Nanobody design against a Streptomyces AfsR/SARP family regulator

The starting design was a 124-residue nanobody that bound, in the model, mainly through CDR3. Its target was an AfsR/SARP family transcriptional regulator from an unclassified Streptomyces, possibly a single domain of it.

Target sequence: MLGPVRVLGADGQEVPLGPPQQRAVLAVLLLQEGCSISYDALVDAVWDSQPPRYVRNVVQKRVSGLRRFLGDAVDLTRAGGGLRLTA

Starting nanobody: QVQLVESVGGLVQPGDSLRLSCAASGPNFDRLALAWFRQVPGKEREFVSHITSGGSTNYADSVEGRFTISRDSAKRTVYLQMNTLAPEDTAAYYCAAAVPFRYRGDLAFAYISWGQGTLVTVSS

The predicted pose of the binder on its target:
Amino acid sequence: MLGPVRVLGADGQEVPLGPPQQRAVLAVLLLQEGCSISYDALVDAVWDSQPPRYVRNVVQKRVSGLRRFLGDAVDLTRAGGGLRLTA
Amino acid sequence: QVQLVESVGGLVQPGDSLRLSCAASGPNFDRLALAWFRQVPGKEREFVSHITSGGSTNYADSVEGRFTISRDSAKRTVYLQMNTLAPEDTAAYYCAAAVPFRYRGDLAFAYISWGQGTLVTVSS
Repeated sequence: MLGPVRVLGADGQEVPLGPPQQRAVLAVLLLQEGCSISYDALVDAVWDSQPPRYVRNVVQKRVSGLRRFLGDAVDLTRAGGGLRLTA
Repeated sequence: QVQLVESVGGLVQPGDSLRLSCAASGPNFDRLALAWFRQVPGKEREFVSHITSGGSTNYADSVEGRFTISRDSAKRTVYLQMNTLAPEDTAAYYCAAAVPFRYRGDLAFAYISWGQGTLVTVSS
């Protein structure tokens, strides 16, 4: 389970990319950049053995939020039963 | 996940120099940006410096010209050379690792791992 993920610019200033779990999802996807990560592997990386109730809906909400914040800067798609981020 | 361990810090006098090192283990070192932060008790952790995998560096204004960050890929280590130390540099220093990505045309950094911190004390 990832601890709190901070997203900062080159100058050290906060980049507002949403709540802690959304930033954690981003970090996991970036570590796998260019490769698909399965839904189950993503959930395990972010929540380990303690996923929230309705975790599928939570992941979809966080992915939707990431698309809003990141816009055309990245390509975040469903692939092979999972997710892939390409920057 | 990458793990980071800082060297032992120290107690020094104003004007002295000190070099910190941080050994990285685990995956993705060559893709990661490495950084130093510091924290004075009761204050938020503040950015000190970073170095990208390509060697590009940046520094907080308060330390630019006095501190130098470097990395050694063979030793999987990041260094902070601190010169002309002053009492205001007294803090816990933390090594950190981040995944860089593009955000609105600029680089941003997702910090995923932190060292345990090491105390540097500059006493008058």

Numbering runs sequentially along each chain. All structures were predicted, and every effect on binding comes from a computed interface score rather than an experiment.

In CDR3, F109 and Y111 made backbone hydrogen bonds with the target's strand at L8 and R6. V99, F101 and I112 lay against target helix residues L26, L30 and L31, and Y103 covered target V15, L17 and L70. From CDR1, R31 hydrogen-bonded to the backbone of target L30 and L31 and formed a salt bridge with E33. Each candidate mutated the baseline, the best nanobody so far.

The first candidate, D to G at position 106, scored level with the baseline and was not kept. Neither residue held a steady contact with the target, so the acidic side chain was apparently dispensable.

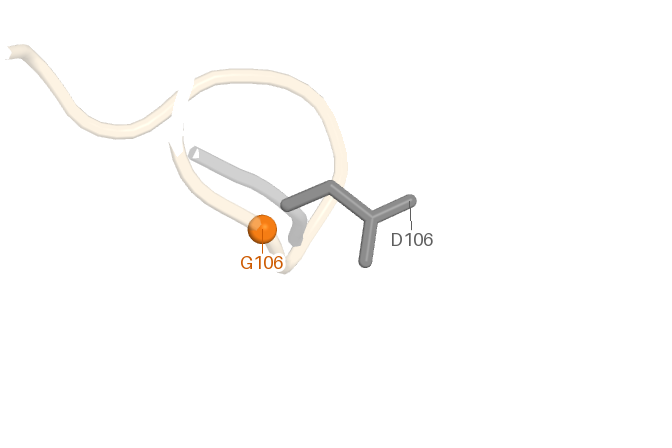
D to G at position 106, with the old side chain gray and the new orange; no target residue (blue in close-ups) is near enough to draw. Dashes in these pictures mark polar contacts in a single prediction; the description keeps to bonds found in a majority of the models.

L to R at position 107 also left the score about unchanged and was set aside. Both side chains only grazed target G9 and A10, which may explain why a new charge mattered so little.

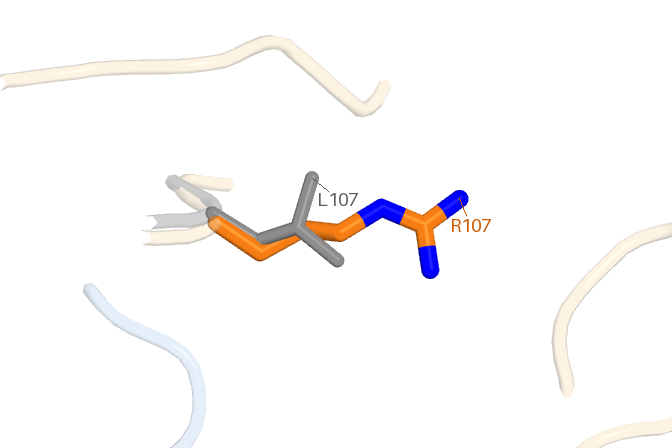
L to R at position 107, with no target residue close enough to show.

N to L at position 58, paired with V to Y at 99, was computed to be neutral and was not adopted. Leucine cannot hydrogen-bond through its side chain, and the bond to the target's A10 backbone gave way to packing on D11. The tyrosine kept target L30 and L31 and reached E33. Gains and losses may have cancelled.

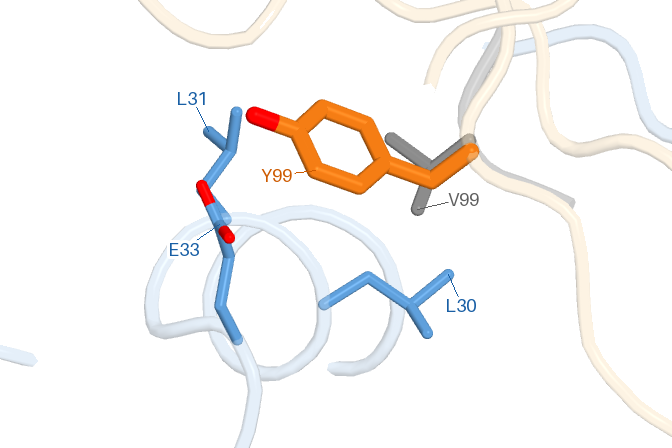
V to Y at position 99, beside target L30, L31 and E33.

With Y to H at position 103, the modelled interaction was about as strong as before, and the baseline stood. The smaller, more polar ring retained target V15 but lost L17 and L70, suggesting that those contacts added little in this background.

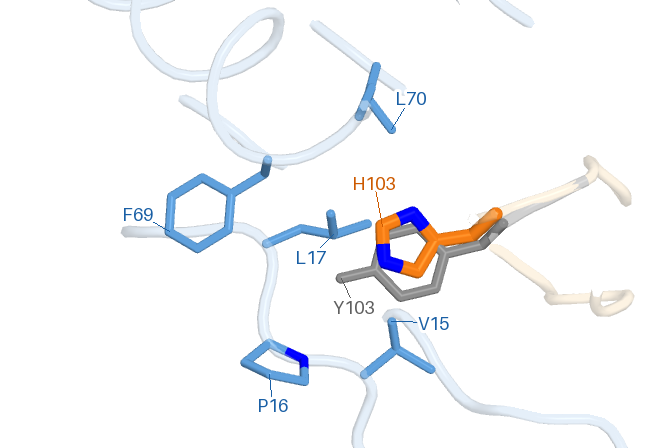
Y to H at position 103, near target V15, L17, F69 and L70.

The next candidate combined D to G at position 106, L to R at 107, A to K at 108 and I to M at 112. It was superior by the score and became the baseline. K108 packed on target V15, which alanine had only brushed. Where isoleucine had packed on target L31 alone, the longer, flexible M112 added L2, A27 and a backbone hydrogen bond with G3. The first two mutations had been neutral singly, which points toward the latter two, though neither was isolated.

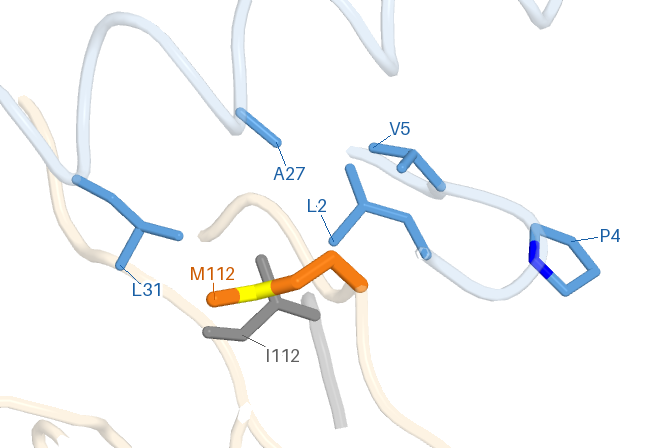
I to M at position 112, among target L2, P4, V5, A27 and L31.

V to T at position 99 with A to S at 110 scored below the baseline and was dropped. T99 packed on target L30 and L31, while S110 remained only loosely in touch with the strand and helix. Both mutations put hydroxyls beside nonpolar surface, a plausible cost when no hydrogen bond is gained.

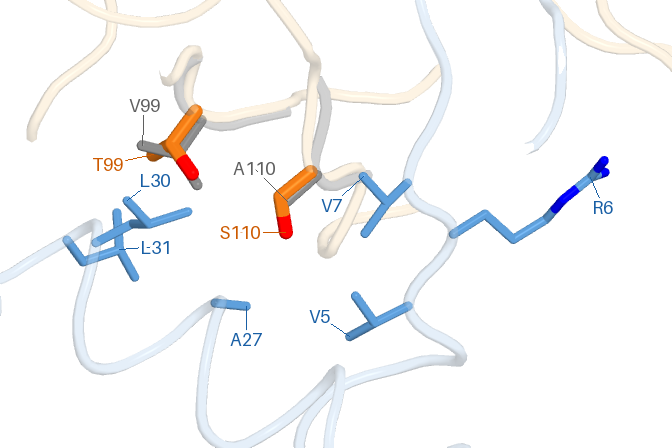
A to S at position 110 and V to T at 99, with target V7, A27, L30 and L31.

A to E at position 110 was computed to be strongly unfavorable and was rejected. No reliable binding pose emerged. The alanine had sat near target V7 and L30, where a carboxylate would probably lose its water with little compensation.

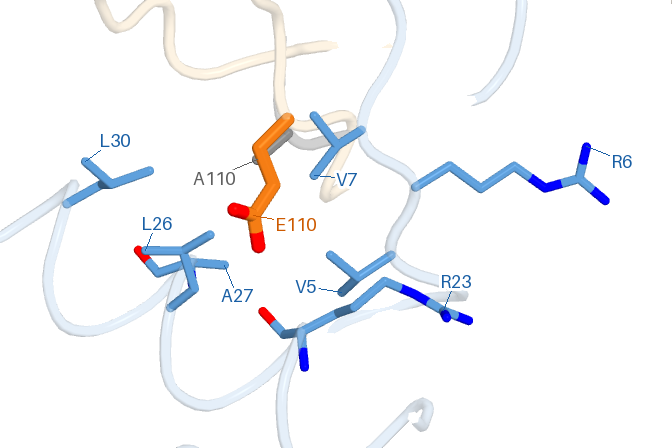
A to E at position 110, near target V7, R23, A27 and L30.

A to V at position 110 strengthened the modelled interaction and was carried forward. Valine packed on target V7 and A27, while the binder's F101 traded V7 for L70. A slightly larger nonpolar side chain seemed to fill space that alanine left open, and valine's branched shape also suits strand-like backbone.

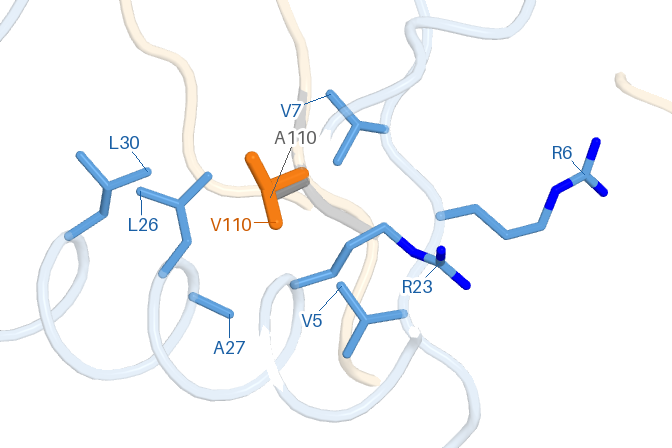
A to V at position 110, near target V7, L26, A27 and L30.

R to I at position 31, F to Y at 101, K to E at 108 and Y to F at 111 together scored far below the baseline and were discarded. The complex could not be placed with confidence. Removing R31's hydrogen-bonding group, adding a hydroxyl among the target's leucines or reversing the charge beside target V15 could each have contributed.

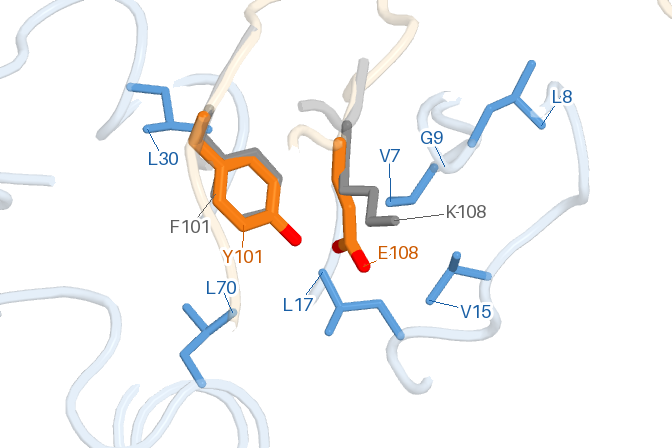
F to Y at position 101 and K to E at 108, with target V15, L17, L30 and L70.

Y to Q at position 111 was expected to hurt binding badly and was not kept. The pose became uncertain. Glutamine could in principle make the same backbone bond to target R6, so the loss of the ring that packed on L8 is the likelier cause.

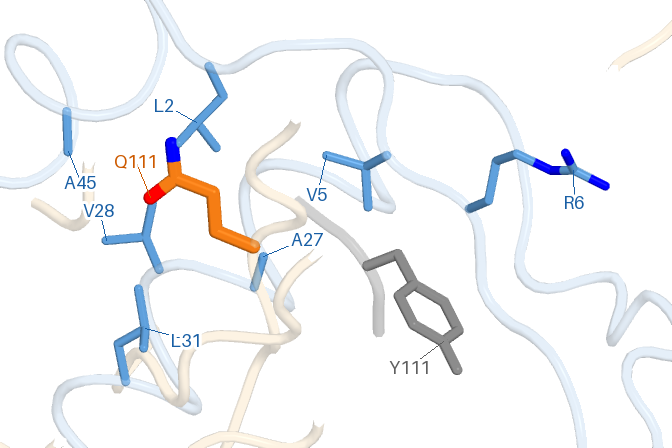
Y to Q at position 111, overlaid on the baseline pose near target V5, R6 and L31.

A candidate carrying N to F at position 28, K to L at 108, Y to F at 111 and M to I at 112 was far inferior by the score and was dropped. F28 gained packing on target L31, L108 shifted from V15 to V7, and F111 preserved the strand contacts. However, I112 lost target A27, F101 lost L26, and Y103 left V15 and L17. The added hydrophobic groups seemed not to offset this disturbed packing.

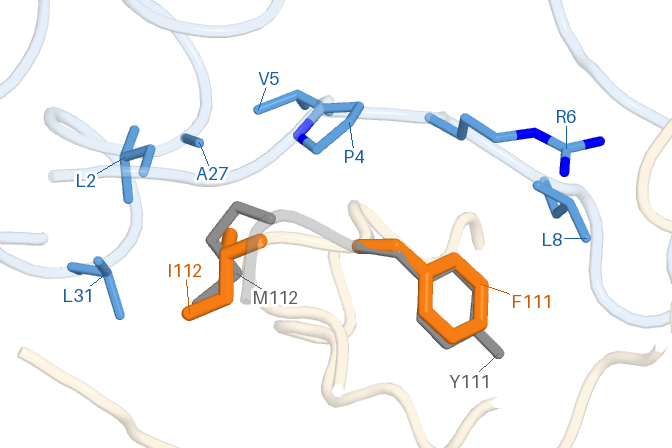
M to I at position 112 and Y to F at 111, with target R6, L8, A27 and L31.

The modelled interaction became much weaker with K to V at position 108, F to E at 109, Y to S at 111 and M to I at 112, and the set was rejected. There was no dependable pose. Both aromatic residues along the target's strand had become polar, probably removing packing that supported the backbone pairing.

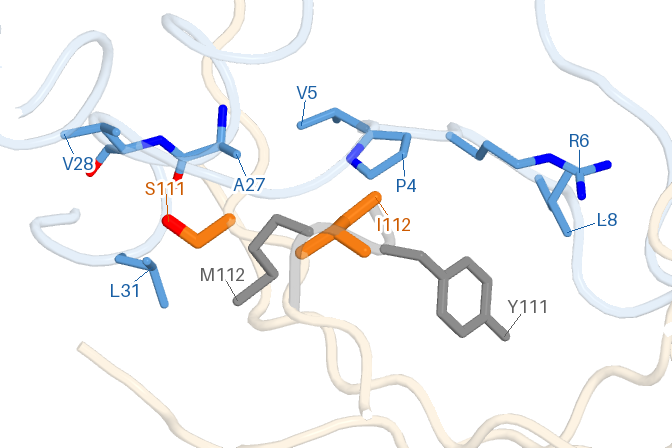
M to I at position 112 and Y to S at 111, overlaid on the baseline pose near target R6, L8, A27 and L31.

V to W at position 99, F to M at 101, R to I at 102 and F to Y at 109 were jointly computed to be very unfavorable, so the baseline remained. W99 and Y109 kept their predecessors' contacts, and I102 stayed peripheral. M101 retained target L70 but lost L26 and L30, while Y103 and V110 also shed contacts. The phenyl ring at 101 may have helped organize this hydrophobic cluster.

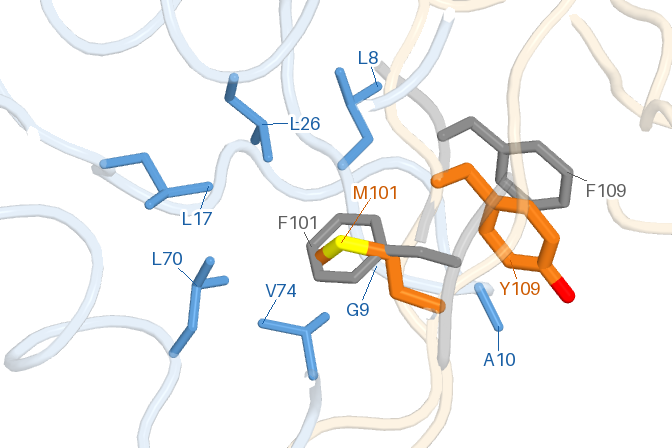
F to Y at position 109 and F to M at 101, with target L8, A10, L26 and L70.

H to V at position 50 with R to L at 104 scored above the baseline and replaced it. V50, in CDR2, only skimmed target A10, on which histidine had packed, and neither residue at 104 had a steady target contact. These contacts do not explain the gain.

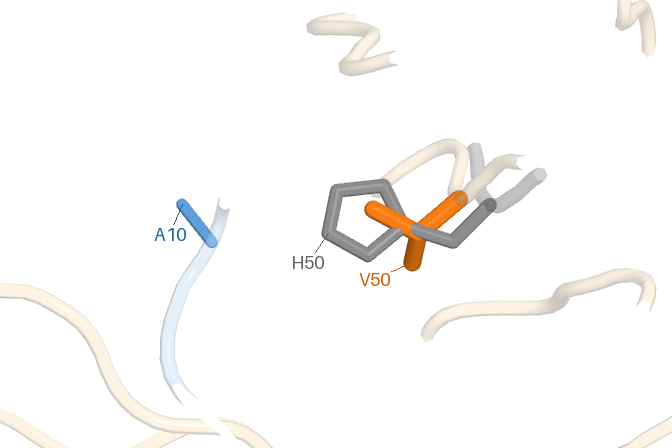
H to V at position 50, beside target A10.

V to T at position 99 plus Y to W at 103 was expected to hurt considerably and was not retained. By this stage Y103 also packed on target F69 and A73 and hydrogen-bonded to the F69 backbone. Tryptophan lost F69 and bonded to the L70 backbone instead, while T99 lay on target L30 and L31. Either the bulkier ring or the polar threonine could have been responsible.

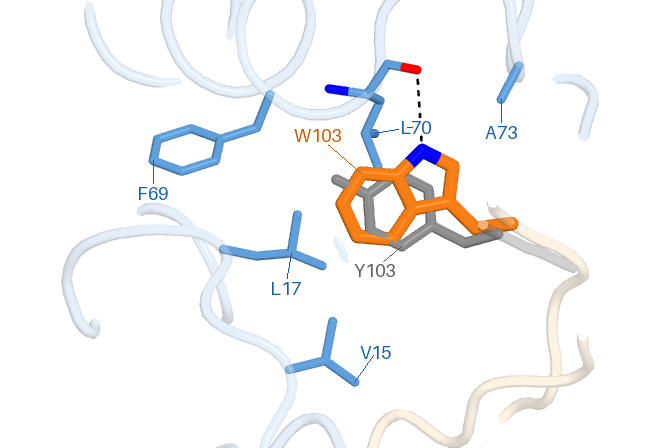
Y to W at position 103, among target V15, L17, F69, L70 and A73.

R to Y at position 31, R to I at 107, V to A at 110 and Y to F at 111 gave a candidate that was inferior by the score and was set aside. Y31 lacked arginine's hydrogen bonds to the target backbone, while I107 and F111 changed little. A110 gave up packing on target V7, A27 and L30, and F101 lost L26 and L70, consistent with valine's earlier benefit.

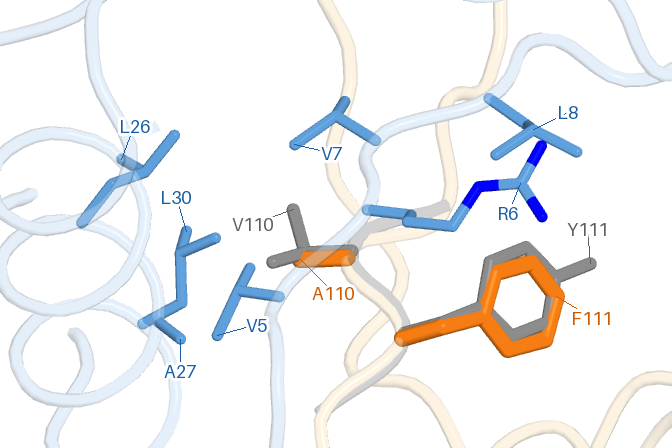
V to A at position 110 and Y to F at 111, with target V7, L8, A27 and L30.

Combining N to F at position 28, R to P at 107, Y to F at 111 and M to I at 112 weakened the modelled interaction, and the baseline was kept. F28 again reached target L31, P107 remained marginal, and F111 held the strand. I112 kept its backbone bond with target G3 but lost L2 and A27, suggesting that methionine's reach mattered.

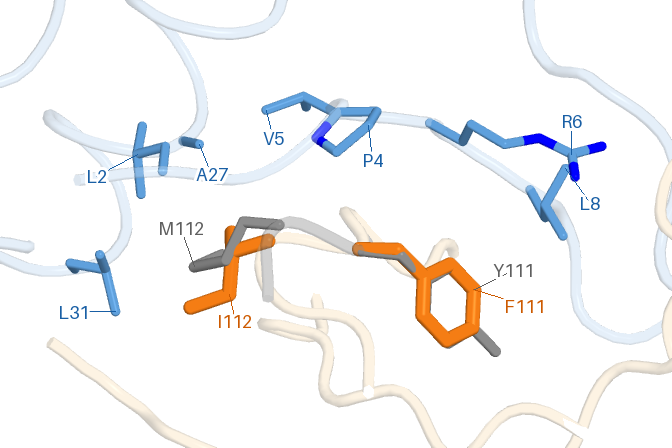
M to I at position 112 and Y to F at 111, with target L2, R6, A27 and L31.

The best design overall carried V50, L104, G106, R107, K108, V110 and M112. It scored far above the starting nanobody, and its interface was predicted with confidence.

Final nanobody: QVQLVESVGGLVQPGDSLRLSCAASGPNFDRLALAWFRQVPGKEREFVSVITSGGSTNYADSVEGRFTISRDSAKRTVYLQMNTLAPEDTAAYYCAAAVPFRYLGGRKFVYMSWGQGTLVTVSS

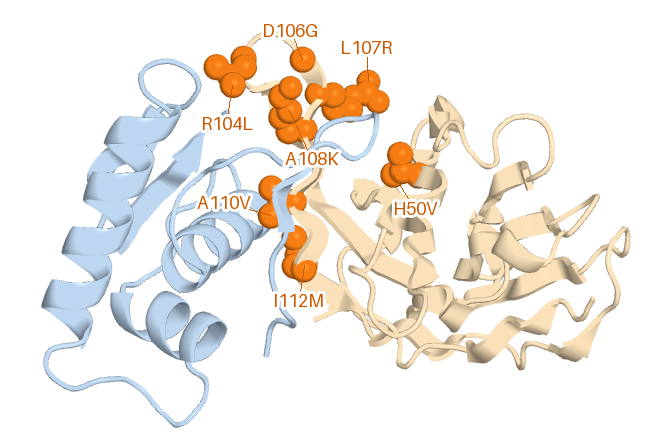
The final complex, with the target pale blue, the binder pale orange and the side chains that differ from the start as orange spheres.

The predictions favored a CDR3 that paired its backbone with target R6 and L8 and packed nonpolar side chains against the neighboring helix. The clearest preferences were a small branched hydrophobe at binder position 110, facing target V7, A27 and L30, and tyrosine rather than glutamine at 111. Phenylalanine at 111 preserved the contacts but appeared only in lower-scoring combinations. Grouped mutations gave weaker support for a long, flexible hydrophobe at 112, aromatic rings at 101 and 109, and arginine at 31 to bond with the target backbone. Y103 covered the patch around target V15, L17 and L70, though histidine was tolerated early on, and positions 106 and 107 seemed permissive. The predictions argued most against charge at 110 and polar replacements for the aromatic residues along the strand, and more tentatively against serine at 110, threonine at 99 and tryptophan at 103.